# Tuning a helical minibinder against a PTS EIIA domain

The binder covers a mostly helical surface on a PTS EIIA type-4 domain-containing protein from Bacillota. Two target helices and their neighboring loops form a patch where leucine, isoleucine and alanine side chains lie among polar and charged ones. The binder, 77 residues long, lays two helices of its own across this patch. All structures and binding effects here are computed, not measured, and may be mistaken.

Target sequence: MERDNTILIVTHGNIGKELLDSASMFIKIEQQVHVIGLYADDDINDVHKKVENFISHHDAVLILTDLLSGATTRIAALSLQYPQVEVITGMNLVMLISAIRESLNYDVKTLAAVVKKTAVEDIVNVRKRIDDEE

Starting binder: MNEEELKLLEKEKENMEEQLELAFERYEETKEELKNADPNDKEKREELMNKAKTLQKLMIFIAKDLEDVEEEMEELQ

Backbone model:
């Protein structure tokens, strides 16, 4: 149970698909990753149903979204009614890579914490980083 | 420029309103399930109570975002 996590990417438009394509430049992507995009002409209720249906077929799901205050996060957050679901917002490439790499190593709550920490720590002002490292 | 921005915000507001309604419907369904649950099945009752609490918190979260969008739209008008 604690090692059978599925990664679900929920983003506005093609962000999730393009990030997943880019992640393949760094890691081999297995069947544990799925993408659902929200597009301007979508019925929001249909996208909610699609996400709910996906979650119903998996034991534990880590959902990665693009914006905290966005429709995608509200879609994902509805699934927090299920205790085996976690949601991390503000996805960047390293978050996705770490989620895939670590998906078999942790339960979903720990995985969520690990990928959030990794993603946040990768966000730096490069000028300041260079100045601090001799 | 304001008119185009207002149209985008109106769509976002419509999505938020629909999502709030969905959360509310799920919350009401969960309350009905709890009402009908076996009073001696403590595990199931706790599961449903936690689900309802999460849905209630989600409604508050969406309502706050909705308030923010409505304020932004007012500023553009």
């Amino acid at each position: 149970m604690e090692r059978d996590n599925t990664i679900l990417i929920v983003t506005h438009g093609n962000i999730g698909k393009e990030l997943l394509d880019s992640a393949s430049m760094f890691i081999k992507i297995e069947q544990q990753v799925h993408v659902i995009g929200l597009y301007a002409d979508d019925d929001i209720n249909d996208v909610h149903k699609k996400v709910e249906n996906f979650i119903s077929h998996h034991d534990a799901v880590l959902i990665l979204t693009d914006l905290l205050s966005g429709a995608t996060t509200r879609i994902a957050a509805l699934s927090l009614q299920y205790p085996q679901v976690e949601v991390i917002t503000g996805m960047n490439l390293v978050m996705l890579i770490s989620a895939i790499r670590e998906s078999l190593n942790y339960d979903v709550k720990t995985l969520a914490a690990v990928v959030k920490k990794t993603a946040v720590e990768d966000i730096v002002n490069v000028r300041k980083r260079i100045d601090d490292e001799e | 420029m304001n008119e185009e921005e207002l149209k985008l915000l109106e769509k976002e507001k419509e999505n938020m309103e629909e999502q709030l309604e969905l959360a509310f419907e799920r919350y009401e369904e969960t309350k009905e399930e709890l009402k009908n649950a076996d009073p001696n099945d403590k595990e199931k009752r706790e599961e449903l109570m936690n689900k309802a609490k999460t849905l209630q918190k989600l409604m508050i979260f969406i309502a706050k975002d909705l308030e923010d969008v409505e304020e932004e739209m007012e500023e553009l008008q």

In the starting model, the binder's first helix meets target I44, H48, E52, R74 and L78. Its second helix runs from target L80 and Q81 to the loop bearing L68 and S69. Each variant is built on the current lead, the best design so far, and compared with it. Substitutions always refer to the binder.

## 1. L22->M/L55->R

With L22->M/L55->R, the design is a far poorer predicted binder than the start. In the first helix, L22 rests against target H48 and L78, while L55 in the second lies against target Q81. The variant has no reliable placement on the target, so its contacts are unknown. Both replacements are more flexible than leucine and arginine adds a charge, but their effects cannot be separated.

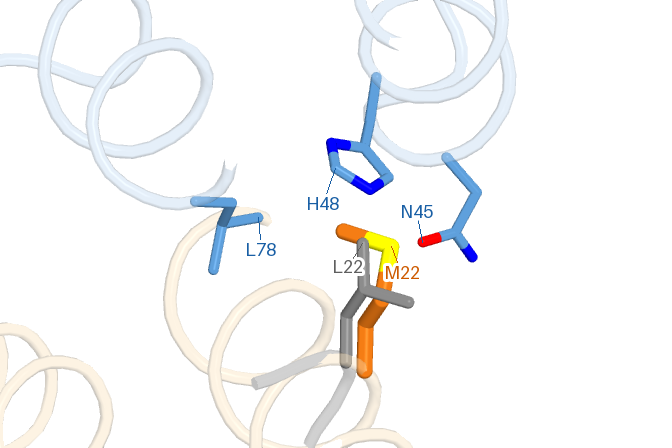
L22->M near target N45, H48 and L78, with the old side chain in gray, the new one in orange and target residues in blue. Dashes in these pictures mark polar contacts in a single prediction; the text counts only contacts that most of the models share.

## 2. E12->I

E12->I is predicted to weaken binding. E12, in the first helix, forms a salt bridge with target R74, which the nonpolar isoleucine cannot do. The variant cannot be docked with confidence, suggesting that this charge pair helps position the binder.

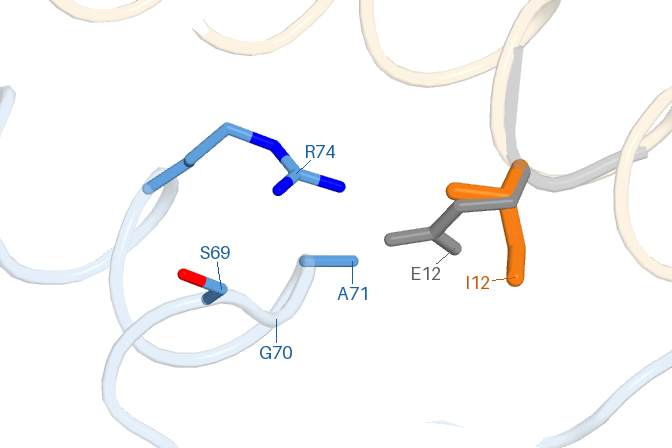
E12->I, overlaid on the starting pose, near target S69, G70, A71 and R74.

## 3. E12->T/Q19->R

The E12->T/Q19->R variant scores far below the starting design. Q19, also in the first helix, fits against target I44, H48 and R74, and hydrogen-bonds to H48, R74 and the backbone of A71. No trustworthy pose emerges for the variant. Threonine removes the negative charge facing target R74 and arginine would bring a positive one close to it, so either could be responsible.

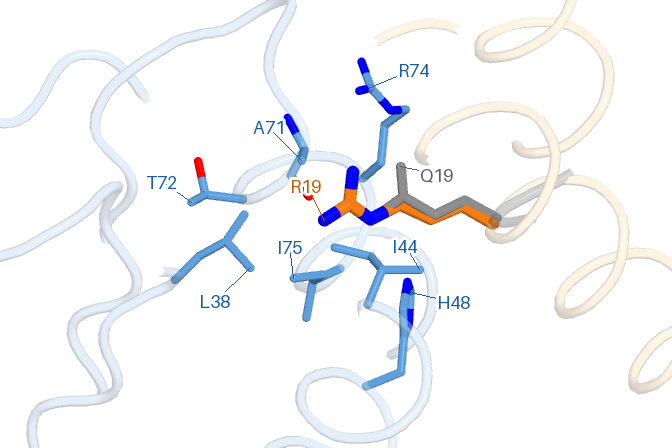
Q19->R, overlaid on the starting pose, among target I44, H48, A71 and R74.

## 4. N15->D/K51->R

N15->D/K51->R is predicted to strengthen binding. Position 15 in the first helix only grazes target I44, before and after. In the second helix, K51 touches and hydrogen-bonds to target Q81, whereas R51 gives up that bond and lies against both Q81 and Y82. Elsewhere, binder D65 loses its salt bridge with target R74. These mixed changes do not single out a cause. The variant becomes the current lead, carrying both substitutions.

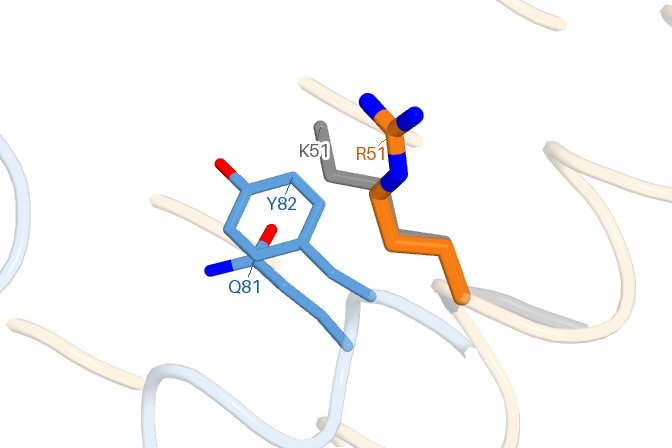
K51->R beside target Q81 and Y82.

## 5. D65->E

After D65->E, predicted binding is about the same. D65, in the second helix, hydrogen-bonds to target S69. The longer glutamate keeps that bond and also forms a salt bridge with target R74. The added charge pair brings no clear benefit, perhaps because it is offset by the cost of ordering a more flexible side chain. The lead keeps D65.

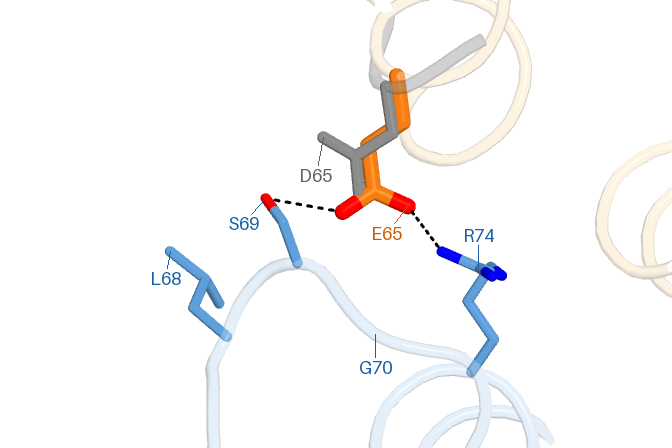
D65->E near target L68, S69 and R74.

## 6. R26->K

R26->K scores level with the current lead. R26, in the first helix, pairs with target E52 and leans on L78. Lysine preserves the salt bridge but loses the nonpolar contact, which therefore seems to contribute little. R26 stays.

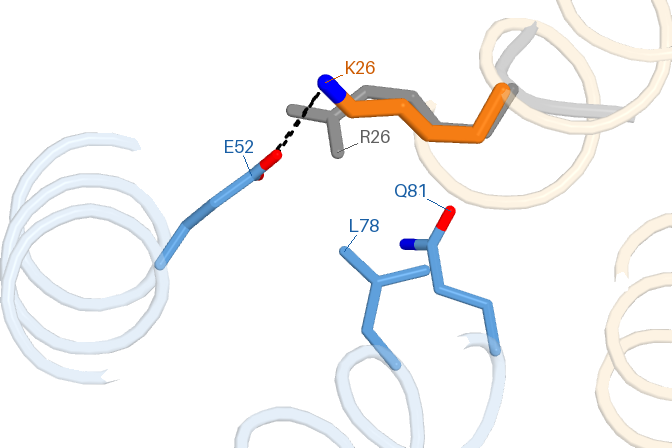
R26->K near target E52, L78 and Q81.

## 7. E12->Y

The E12->Y variant is predicted to bind much more weakly. The salt bridge with target R74 is again removed, and again the binder's placement becomes uncertain. An aromatic ring can stack against arginine in principle, but here it appears to be no better a stand-in for the carboxylate than isoleucine.

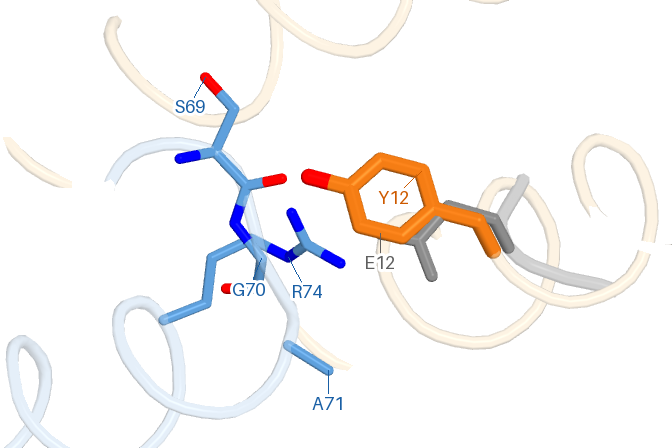
E12->Y, overlaid on the lead's pose, near target S69, G70, A71 and R74.

## 8. R51->K

Reverting with R51->K leaves predicted binding essentially unchanged. Lysine still rests on target Q81 but lacks arginine's contact with Y82. This variant differs from the start only by N15->D, so the aspartate probably accounts for the gain in variant 4. Its glancing contact does not explain why, although a negative charge in the neighborhood of target R74 might help. The lead retains R51.

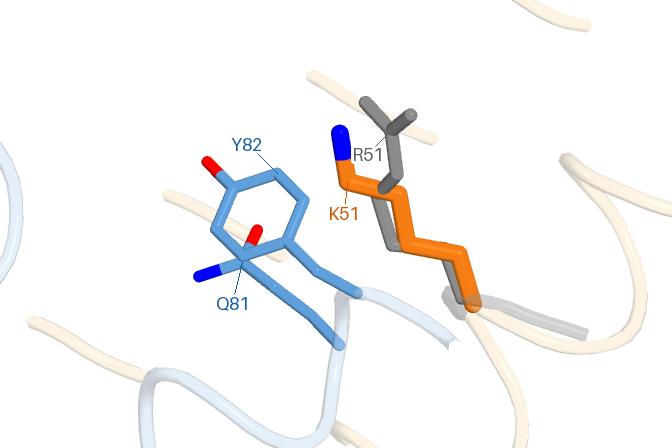
R51->K beside target Q81 and Y82.

## 9. L58->V

L58->V gives a much better predicted binder. L58, in the second helix, sits against target A77 and L78, and the shorter valine touches only A77 in this model. Meanwhile, binder F61 gains contacts with target T73 and A77, and D65 recovers its salt bridge with R74. A plausible reading is that leucine props the helix away from the target, while valine lets it settle closer. This variant becomes the current lead.

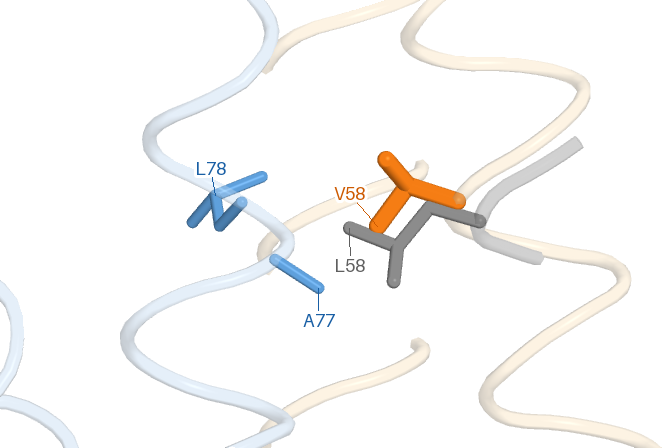
L58->V facing target A77 and L78.

## 10. Q19->I/L22->H

Together, Q19->I/L22->H are predicted to weaken binding sharply. I19 nestles among target I44, A71, R74, I75 and L78, but cannot make glutamine's hydrogen bonds. H22 keeps the contact with target H48, loses L78 and hydrogen-bonds to N45. Binder R26 also shifts from target E52 to Q81, and D65 leaves S69.

Burying the target's polar groups without partners at position 19 could be costly, as could replacing a nonpolar contact at position 22. Neither substitution is tested alone, and the lead keeps Q19 and L22.

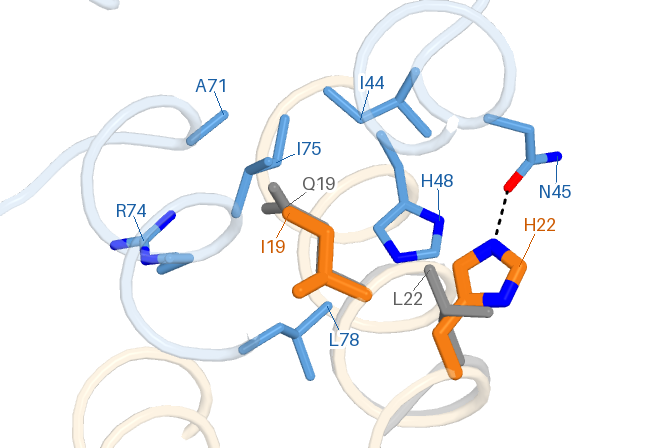
Q19->I/L22->H among target I44, N45, H48, A71, R74, I75 and L78.

## 11. R26->D

R26->D makes little difference to predicted binding. The salt bridge with target E52 gives way to a pair of nearby negative charges, but D26 hydrogen-bonds to target Q81. Binder L22 also trades target L78 for N45. The new bond may compensate, or the salt bridge may simply be worth little. The lead is unchanged.

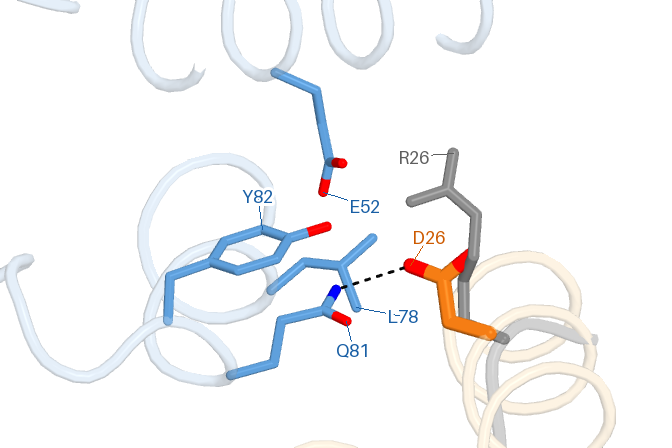
R26->D near target E52, L78, Q81 and Y82.

## 12. E72->Q

With E72->Q, the variant scores about the same as the current lead. Position 72, in the second helix, makes no lasting contact with the target as either residue, which fits the indifference to its charge. Binder R26 picks up contact and a hydrogen bond with target Q81, to no evident effect. E72 is retained.

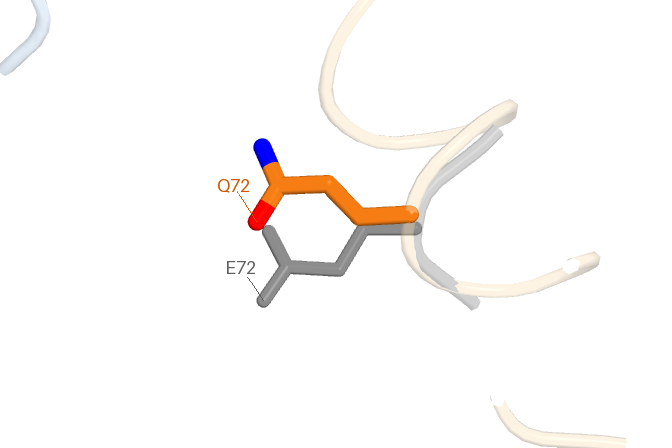
E72->Q, with no target residue close enough to be drawn.

## 13. M16->A

The M16->A variant is predicted to bind more tightly. M16, in the first helix, lies against target R74, and alanine maintains the contact with only a methyl group. Binder D65 loses its hold on target S69, so added contacts do not explain the gain. Alanine may leave R74 more room among its polar partners, and it also favors helix formation. The variant becomes the current lead.

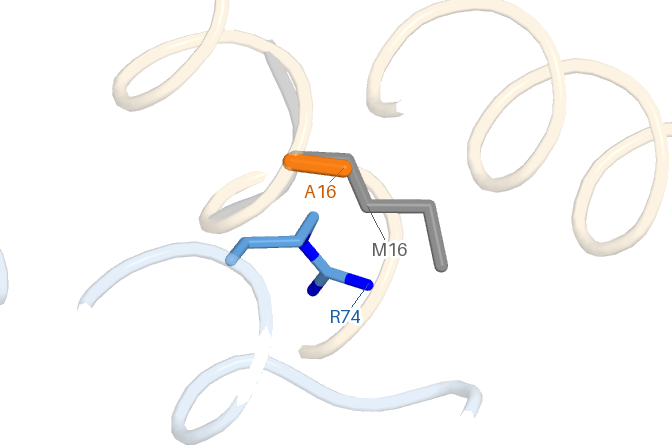
M16->A beside target R74.

## 14. R26->D

On the lead carrying A16, R26->D has no clear effect on predicted binding. As before, aspartate sits near the like charge of target E52 and hydrogen-bonds to Q81, while binder L22 moves from L78 to N45. Binder T54 additionally meets Q81. Position 26 thus seems to accept either charge, and R26 remains.

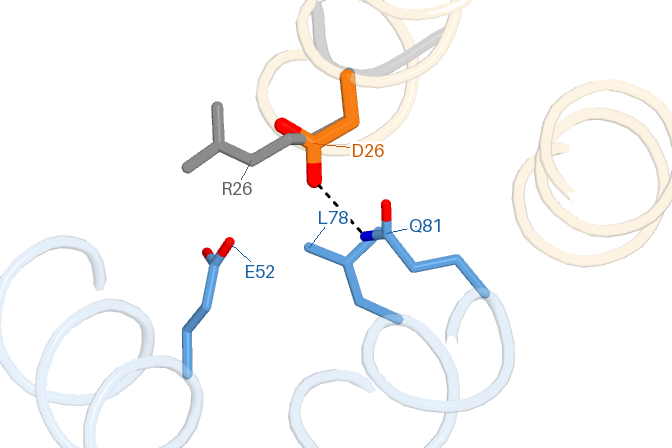
R26->D near target E52, L78 and Q81.

## 15. D15->P/R26->S

D15->P/R26->S yields a poorer predicted binder. D15 brushes target I44, A71 and R74, while proline brushes only R74. S26 loses the salt bridge with target E52 and scarcely reaches L78. Among other shifts, binder L22 leaves target L78, and D65 regains its bond to S69 but packs less against R74.

Proline is the likelier culprit, since it disrupts helical hydrogen bonding and removes an apparently useful aspartate, while position 26 has been tolerant. The paired change cannot establish this, and neither substitution is kept.

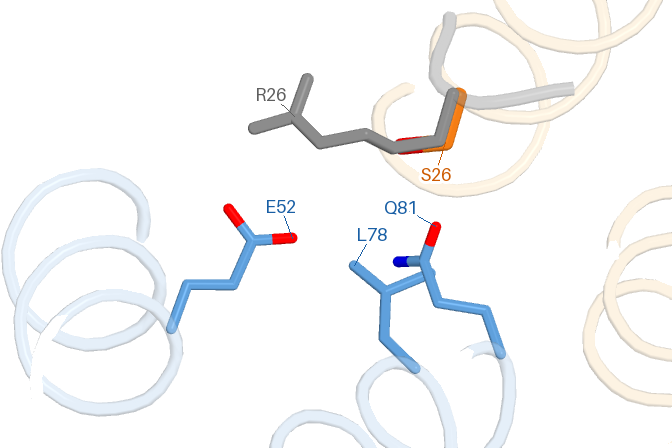
R26->S near target E52, L78 and Q81.

## 16. Q19->E

Q19->E scores below the current lead. Glutamate keeps the hydrogen bond to target H48 and forms a salt bridge with R74, but loses the contact with A71 and the bond to its backbone. Glutamine's amide can both donate and accept hydrogen bonds, whereas a carboxylate only accepts them. That difference, along with the cost of burying a charge, probably outweighs the new salt bridge.

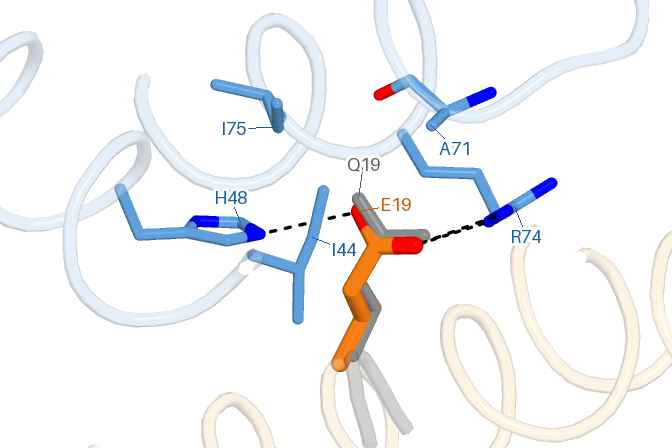
Q19->E among target I44, H48, A71, R74 and I75.

## The best design

Variant 13 is the best overall, combining N15->D/M16->A/K51->R/L58->V. It is a far better predicted binder than the start, and its interface is modelled with confidence.

Final binder: MNEEELKLLEKEKEDAEEQLELAFERYEETKEELKNADPNDKEKREELMNRAKTLQKVMIFIAKDLEDVEEEMEELQ

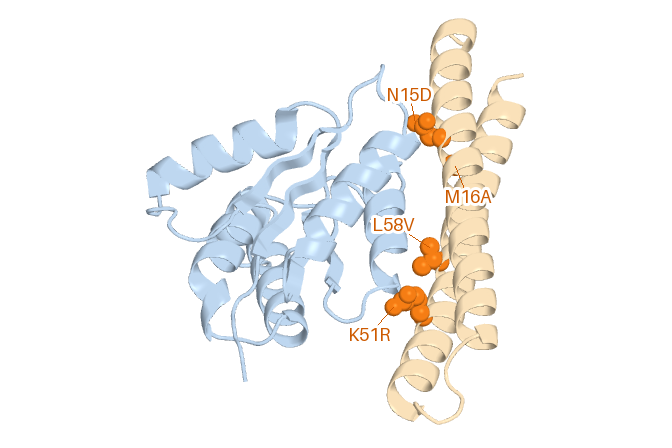
The final complex, with the target in pale blue, the binder in pale orange and side chains that differ from the start as orange spheres.

## What this target wants

The predictions favor a binder organized around target R74. Binder E12 and D65 form salt bridges with it, while A16 and I62 lie against it. Q19 links it to target H48 and the A71 backbone, so a neutral amide appears to suit that position. Aspartate is probably preferred at position 15, despite its faint contact.

Nonpolar side chains supply much of the rest, with binder L22 against target H48 and L78, V58 against A77 and L78, and F61 against L68, T73 and A77. Smaller residues do better in the models at binder positions 16 and 58, especially valine at 58. There is more freedom at positions 26 (arginine, lysine or aspartate), 51 (either basic residue), 65 (either acid) and 72 (glutamate or glutamine).

The predictions argue against removing the acid at binder position 12 or replacing Q19. On the weaker evidence of paired substitutions, they also discourage changing L22 or L55 and placing proline in the first helix. An extra salt bridge is no guarantee of progress on this surface, where the modelled gains seem to owe more to fit.